Designing an antibody Fv against Alba

A lone phenylalanine is the only aromatic residue at this largely helical site on the DNA/RNA-binding protein Alba from Thermoplasma volcanium. It forms a nonpolar patch with methionine, valine and leucine side chains, and a run of asparagines gives the site a polar side.

Target sequence: MAEENIIFVGKKPTMNYVLAVVTQFNNNANKIIIKARGKTISKAVDVAEITRHKFIPDAKYEEIRLDTETLQGERGSSNVSSIEITLSR

Starting design: VH: EVQLVQSGAEVKKPGSSVKVSCKASGGTFSRSHISWVRQAPGQGLEWMGGIFIFFGIINYAQKFQGRVTITADESTSTAYMELSSLRSEDTAVYYCARGHILKFLVGFDSWGQGTLVTVSS VL: NFMLTQPHSVSESPGKTVTISCTRSSGSIGSNNVYWYQQRPGSAPTTVIYRNTNRPSGVPDRFSGSIDSSSNSASLTISGLKTEDEADYYCQSSEGSPIIIVFGGGTKLTVL

Co-folded model of the target and the binder:
């Protein structure tokens, strides 16, 4: 079973994630999932849009999922919004 | 077709530094990954590091981390590699190599002519 | 980090077919593209295969690349060997995050 091509967007600069997505498409991936939570959701959208407009113009949004995730931290659990953006060729 | 022209051969003493240039013509410099690859006499190819120009992302091979610096100047379409603290084992031909990131990704579609760096006392 | 292992040398007669292997020590060969370079004596390398199986413009179709997931290896196959094919051949692959590029040790092809 091939691994899912998932990019988790965190604190690195936006362009690091764009390069990662482009790299996955050029390693013969047909589909990439960009995941983010909380304040990095806007960065995930930027990653998807830069990828489509600057690098992979035939990529399409196959699916966008919005949800709530429960995070465990030092002070107990909290809920945070999450996004999964699926780009496909 | 992209052409890569490198600076000329150099003779260096141990402990010094060398900086090799690689001027690209043709193609789109910003859409390039440019790497530096060396070849000691009678030996194979050894990747030193590379730069993704548009992204401003530089990666170094662990062996050279701390001794090699890779830069680029988009206004002159020129990449540079500087290797410091030279040793006799650094005697090699140094190549720059380029690939278009959308077609080759981290592979190369063009190679420079090579720059011989000789390190001798 | 991973290694790419190639035979040190191979030889074959003109008109015949040779296959040069490139085995990846860790991680999947299929997860990152493989590239092949030809280097004639005294010259810079030139690319003969990119992204596993593709030939750049000007490379004869007697050069082909392949991937074998079961042996975790790539192969360069040269059919209809010509004396001009005598050269060193290097495979190359990578791993990401951070991006690291690795060359195989090289294979000297002799055409006799």
């Amino acid at each position: 079973m091939a691994e899912e091509n998932i990019i988790f967007v965190g604190k690195k600069p936006t362009m690091n994630y764009v390069l990662a997505v482009v790299t996955q498409f050029n390693n013969n991936a047909n589909k990439i999932i960009i995941k983010a939570r909380g304040k990095t959701i806007s960065k995930a959208v930027d990653v998807a849009e830069i990828t489509r407009h600057k690098f992979i113009p035939d990529a399409k949004y196959e699916e966008i999922r919005l949800d709530t995730e429960t995070l465990q931290g030092e002070r107990g659990s909290s809920n945070v919004s999450s996004i999964e953006i699926t780009l496909s060729r | 077709e992209v052409q890569l022209v490198q600076s000329g051969a150099e003779v260096k003493k141990p402990g010094s530094s060398v900086k090799v240039s690689c001027k690209a013509s043709g193609g789109t410099f910003s859409r390039s990954h440019i790497s530096w690859v060396r070849q000691a006499p009678g030996q194979g190819l050894e990747w030193m590091g590379g730069i993704f120009i548009f992204f401003g992302i530089i990666n170094y091979a662990q062996k050279f981390q701390g001794r090699v610096t890779i830069t680029a100047d988009e206004s002159t379409s020129t990449a540079y590699m500087e290797l410091s603290s030279l040793r006799s084992e650094d005697t090699a031909v140094y190549y720059c190599a380029r690939g278009h990131i959308l077609k080759f990704l981290v592979g190369f579609d063009s190679w420079g002519q090579g720059t011989l760096v000789t390190v001798s006392s | 980090n991973f290694m790419l292992t190639q035979p040190h040398s191979v030889s074959e007669s003109p008109g015949k077919t040779v296959t040069i292997s490139c085995t990846r020590s860790s991680g999947s060969i299929g997860s990152n593209n493989v590239y092949w370079y030809q280097q004639r004596p005294g010259s810079a390398p030139t690319t003969v295969i990119y992204r596993n199986t593709n030939r750049p413009s000007g490379v004869p179709d007697r050069f082909s690349g392949s991937i074998d997931s079961s042996s975790n290896s790539a192969s360069l196959t040269i059919s209809g060997l010509k004396t001009e094919d005598e050269a060193d051949y290097y495979c190359q692959s990578s791993e990401g995050s951070p991006i690291i590029i690795v060359f195989g040790g090289g294979t000297k092809l002799t055409v006799l």

All structures and binding outcomes here are computed predictions, and none was measured in an experiment. H: and L: mark the binder's heavy and light chains, while residues without a prefix belong to the target. Numbering is sequential along each chain.

At the start, H:F52, H:F54, H:F55 and H:I57 of CDR-H2 cover the patch around M15, L19 and F55. CDR-H3 meets T23, N26 and F55, and CDR-L1 hydrogen-bonds to N26 and N27. Each candidate is made from the working design, the best so far, and compared with it. Substitutions carry forward only where stated.

1. What does H:R31->Q/H:K103->N/H:L105->H/L:R51->S do? Result: The set is predicted to be neutral. H:H105 keeps the leucine's packing against T23 and N26 and adds a hydrogen bond to T23. However, H:Q31 and L:S51 give up the arginines' bonds to the backbones of K54 and N26, respectively, and other bonds to N26 and N27 disappear. Gains and losses may cancel.

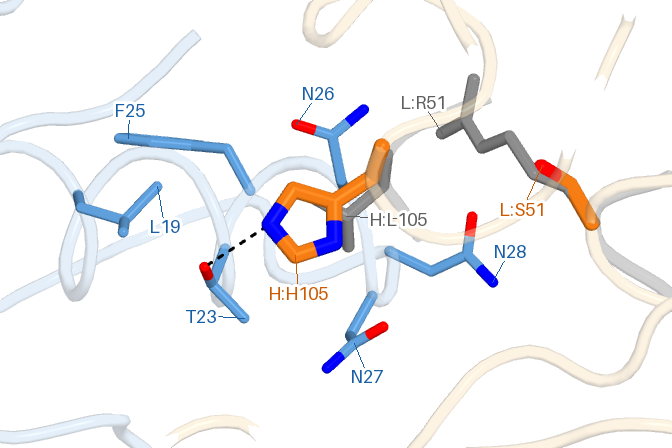
H:L105->H and L:R51->S near T23, N26 and N27, with old side chains gray, new ones orange and target residues blue. In every panel, a dashed line is a polar contact in that particular model; the description keeps to bonds found in a majority of the models.

2. How does L:I99->P, in CDR-L3, fare? Result: It is predicted to bind better and becomes the working design. The isoleucine rests against L19, whereas the proline only grazes T23, and L:N33 gains a hydrogen bond to N28. Since direct contact shrinks, the benefit may come from proline restricting the shape of the loop.

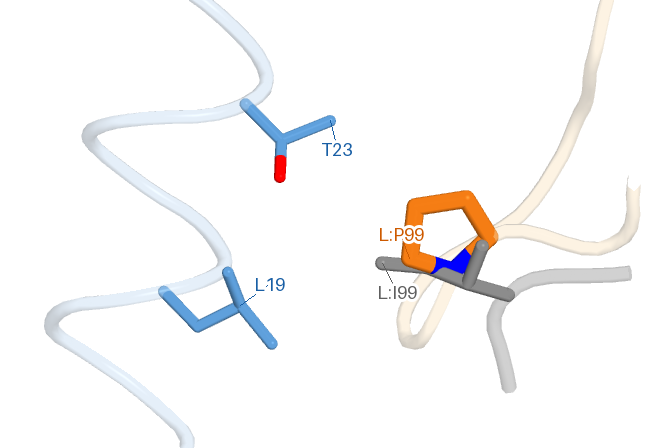
L:I99->P beside target residues L19 and T23.

3. What follows from H:R31->M/H:V106->A/L:S94->F/L:E95->D? Result: Predicted affinity increases slightly, and all four substitutions carry forward. In CDR-H1, H:M31 trades a bond to the K54 backbone for packing against F55. L:F94 reaches T23, where the serine has no lasting contact, while H:A106 and L:D95 stay off the target. CDR-L1 gains bonds to N26 and N27 as H:I101 loses its bond to N26. The added nonpolar contact plausibly helps, but no single substitution can be credited.

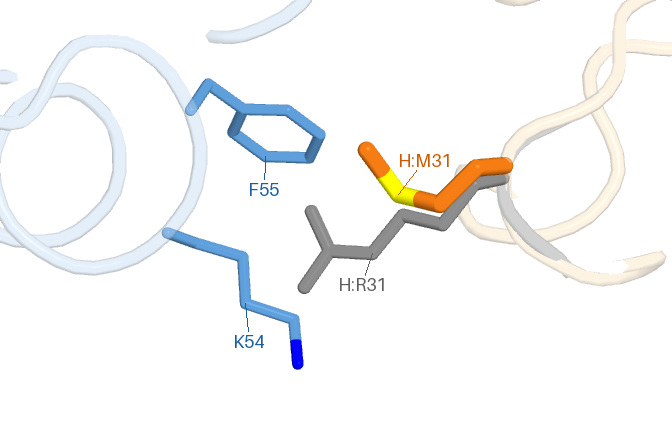
H:R31->M beside target residues K54 and F55.

4. What happens with L:F94->H, in CDR-L3? Result: This candidate is a poorer predicted binder. Histidine hydrogen-bonds to N27 instead of lying against T23. Despite some new contacts elsewhere, the H:L102 backbone loses its bond to N26 and L:N33 stops packing against N27. A polar bond here seems not to replace what the nonpolar ring provides.

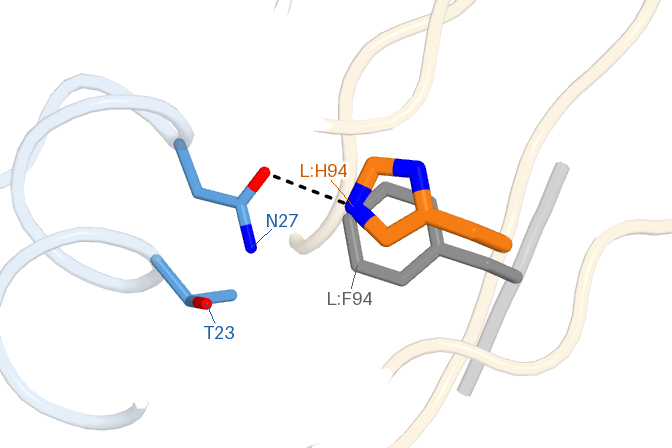
L:F94->H with target residues T23 and N27.

5. How does L:F94->Y compare? Result: It is predicted to bind worse. Tyrosine also exchanges T23 packing for a bond to N27, while L:S31 and L:N32 lose their bonds to N27 and L:N33 loses its bond to the N26 backbone. Both polar rings may be drawn toward an asparagine that CDR-L1 already serves, unsettling the neighboring contacts.

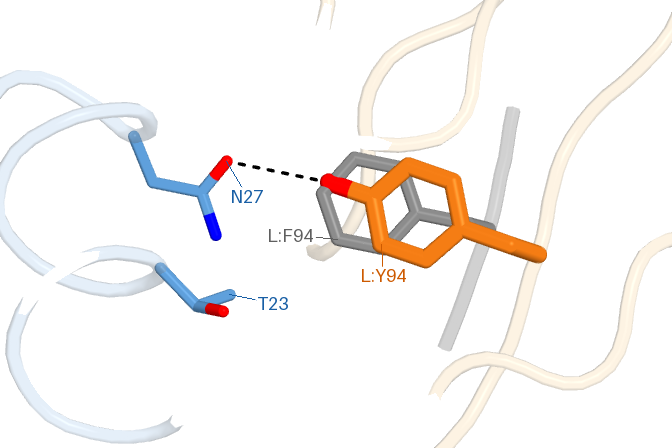
L:F94->Y with target residues T23 and N27.

6. What is the effect of H:I34->V/H:L105->I/L:P99->R/L:I100->V? Result: Predicted affinity decreases sharply. The complex cannot be modelled reliably, so the new contacts are unknown. Of the replaced residues, only H:L105 consistently touches the target, at T23 and N26. Branching nearer the backbone there, or a long charged chain in place of L:P99, could disturb the fit, but the cause is unresolved.

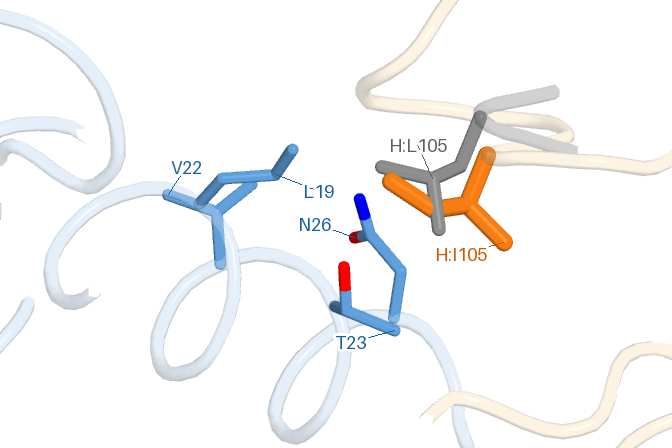
H:L105->I with target residues L19, V22, T23 and N26.

7. What does L:N32->F, in CDR-L1, do? Result: Predicted affinity is about unchanged. The asparagine's hydrogen bond to N27 gives way to a glancing contact from the ring, and the L:N33 backbone also loses its bond to N27. Apparently, not every bond in this polar cluster is needed.

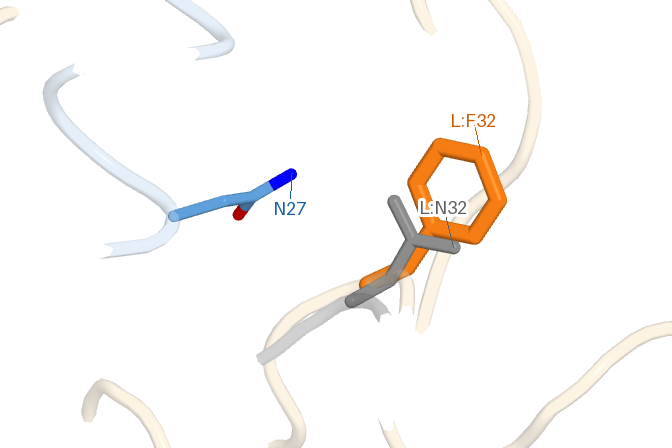
L:N32->F beside target residue N27.

8. How does H:M31->V/H:L105->N/L:N32->Q/L:S97->F fare? Result: By the model, it is less likely to bind. L:F97 extends the serine's contact with A20 to K12, N16 and Y17, and L:Q32 bonds to Q24 instead of N27. Meanwhile, H:V31 leaves F55, H:N105 holds T23 but no longer N26, and H:L102 and L:N33 lose their bonds to N26. A wider footprint seems not to repay these losses, though the substitutions cannot be separated.

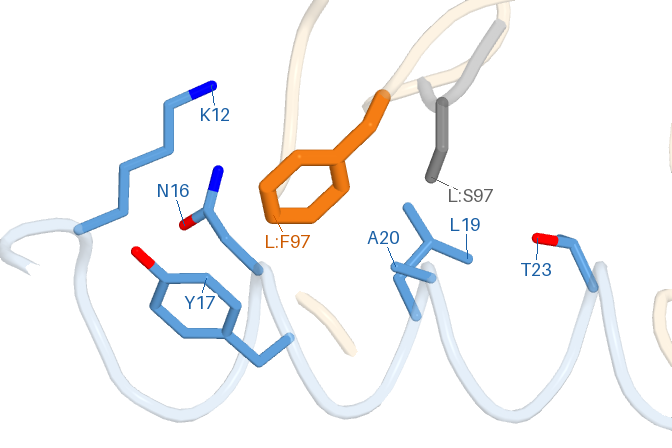
L:S97->F with target residues including K12, N16, Y17 and A20.

9. What follows from L:R51->N, in CDR-L2? Result: The substitution is predicted to be neutral. In the working design the arginine only brushes N26 and N28, and the asparagine makes no persistent contact. CDR-L1 loses some bonds to N26 and N27, while the H:I101 backbone gains a bond to N26. Together with candidate 1, this suggests that the arginine contributes little.

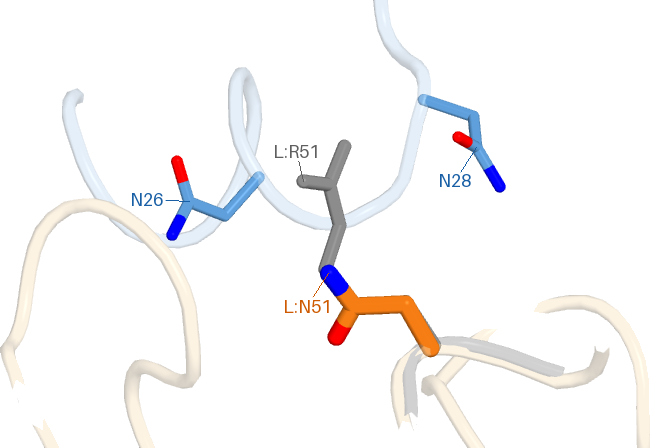
L:R51->N with target residues N26 and N28.

10. What happens with L:I101->L, in CDR-L3? Result: It is predicted to be slightly beneficial and joins the working design. Neither side chain has a stable contact with the target, but H:L105 now also packs against V22. The effect is presumably indirect, perhaps a small shift in how the loops sit together.

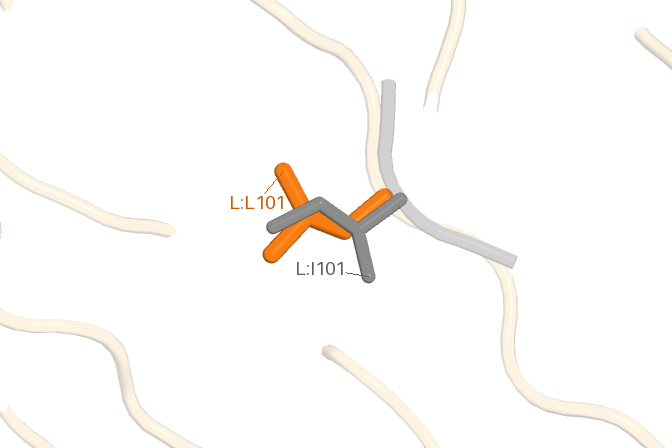
L:I101->L, with no target residue near enough to draw.

11. How does H:L102->V, in CDR-H3, compare? Result: It is predicted to bind slightly worse. Valine keeps both the backbone bond to N26 and the packing against F55. Elsewhere, H:L105 loses V22 and the light-chain contacts around N27 rearrange. The position's own contacts do not explain the decline, although the shorter side chain may shift the loop.

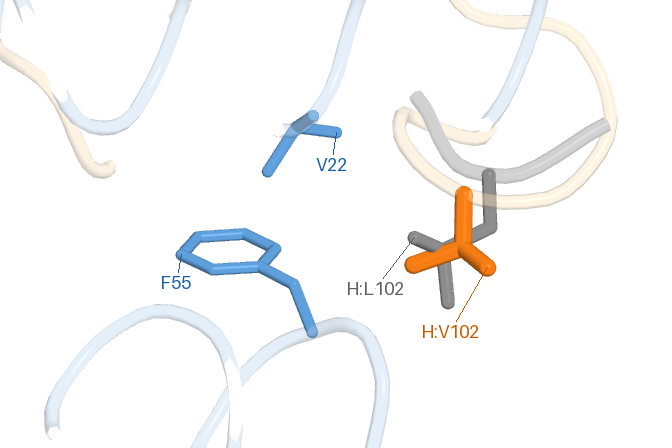
H:L102->V with target residues V22 and F55.

12. What is the effect of H:F52->W, in CDR-H2? Result: The candidate is predicted to bind about as well as the working design, which keeps its phenylalanine. Tryptophan likewise lies against L19, and H:L105 also reaches that residue. There seems to be room for a larger hydrophobic ring, but little reward for it.

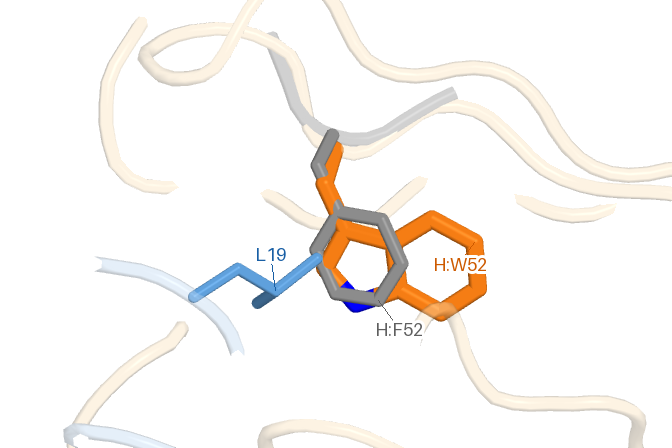
H:F52->W beside target residue L19.

13. What does H:F52->H do? Result: It is a far poorer predicted binder. Phenylalanine covers L19, but with histidine no trustworthy bound arrangement emerges. Since tryptophan is tolerated, the likely requirement is a broad hydrophobic face against the leucine, which a smaller, more polar ring supplies poorly.

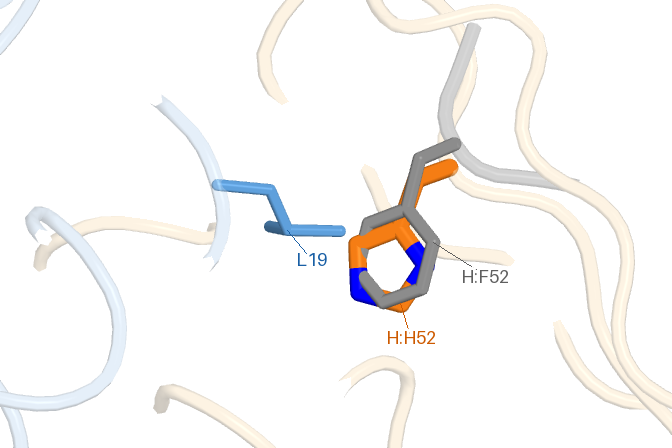
H:F52->H beside target residue L19.

14. How does L:N33->K, in CDR-L1, fare? Result: The substitution is predicted to be deleterious. Asparagine bonds to both N26 and N27, whereas lysine engages N27 and N28 and lets go of N26. Although new contacts form elsewhere, H:L102 loses its bond to N26, and heavy-chain packing at V22 and K54 disappears. A short amide that both donates and accepts hydrogen bonds probably suits these asparagines better than a long side chain that only donates.

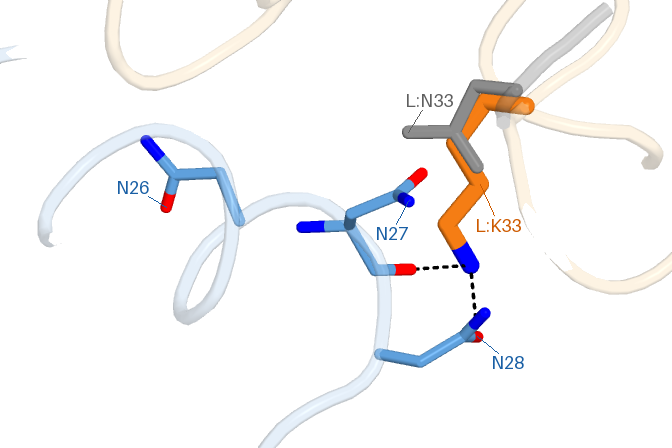
L:N33->K with target residues N26, N27 and N28.

15. What follows from H:K103->T/H:L105->G/L:S97->N/L:P98->S? Result: Predicted affinity decreases. H:G105 makes a backbone bond to N26 but has no side chain to cover V22, T23 and N26 as leucine does. L:N97 gives up the contact with A20, and the other two positions have little contact before or after. Lost packing and a more flexible CDR-H3 are plausible causes, though neither is tested alone.

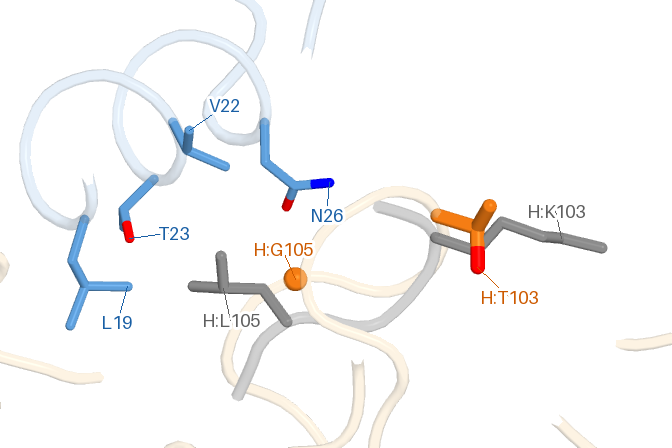
H:L105->G and H:K103->T with target residues L19, V22, T23 and N26.

16. What happens with H:M31->S/H:F55->L/H:K103->S/L:F94->T? Result: It is predicted to bind far worse. H:L55 touches the same residues as the phenylalanine it replaces, but H:S31 scarcely reaches the target's F55, H:L102 comes off it too, and L:T94 loses T23. New hydrogen bonds from H:S103 to N26 and H:S30 to K54 apparently cannot offset shrinking several hydrophobic side chains at once.

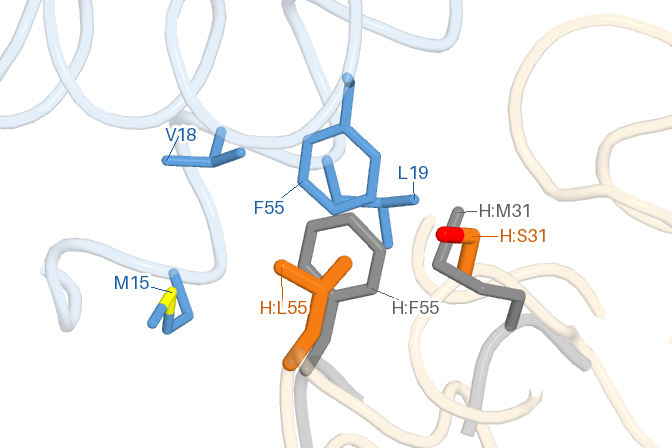
H:F55->L and H:M31->S with target residues M15, V18, L19 and F55.

17. What is the effect of H:I57->V/H:K103->T/L:P98->S/L:P99->F? Result: By the model, it is much less likely to bind. Its placement on the target is too uncertain to read contacts from. In the working design, H:I57 lies against N16 and L19, while the other three residues only skim the surface. Trimming that isoleucine or loosening CDR-L3 by removing its prolines could be responsible.

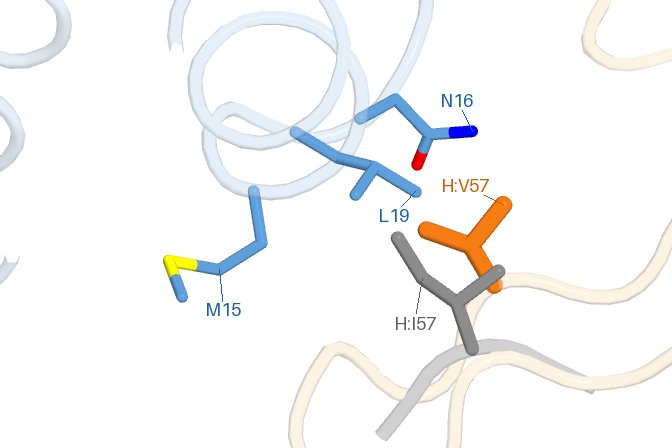
H:I57->V with target residues M15, N16 and L19.

The best design overall is candidate 10, which carries H:R31->M/H:V106->A/L:S94->F/L:E95->D/L:I99->P/L:I101->L. It is predicted to bind far better than the starting design, with moderate confidence in the modelled interface.

Final design: VH: EVQLVQSGAEVKKPGSSVKVSCKASGGTFSMSHISWVRQAPGQGLEWMGGIFIFFGIINYAQKFQGRVTITADESTSTAYMELSSLRSEDTAVYYCARGHILKFLAGFDSWGQGTLVTVSS VL: NFMLTQPHSVSESPGKTVTISCTRSSGSIGSNNVYWYQQRPGSAPTTVIYRNTNRPSGVPDRFSGSIDSSSNSASLTISGLKTEDEADYYCQSFDGSPPILVFGGGTKLTVL

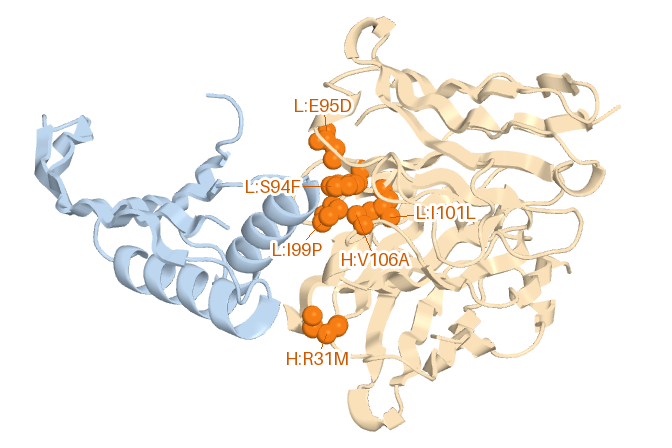
The whole final complex, with the target pale blue, the binder pale orange and side chains that differ from the start as orange spheres.

The predictions favor hydrophobic cover over M15, V18, L19 and F55, supplied by H:F52, H:F54, H:F55 and H:I57 together with H:M31 and H:L102. Phenylalanine or tryptophan suits H:52, and leucine is slightly preferred to valine at H:102. Farther along the helix, they favor phenylalanine at L:94 against T23. Leucine at H:105 spans V22, T23 and N26, although its alternatives appear only in combinations.

On the polar side, the predictions favor hydrogen bonds to N26 and N27, especially from asparagine at L:33 and the backbone of H:L102, while L:32 and L:51 are more tolerant. Proline at L:99 and, slightly, leucine at L:101 are favored despite little or no direct contact. The changes to avoid, by the model, are histidine at H:52, polar rings at L:94, lysine at L:33, and combinations that surrender packing on F55 or T23 for extra hydrogen bonds or contacts at the rim.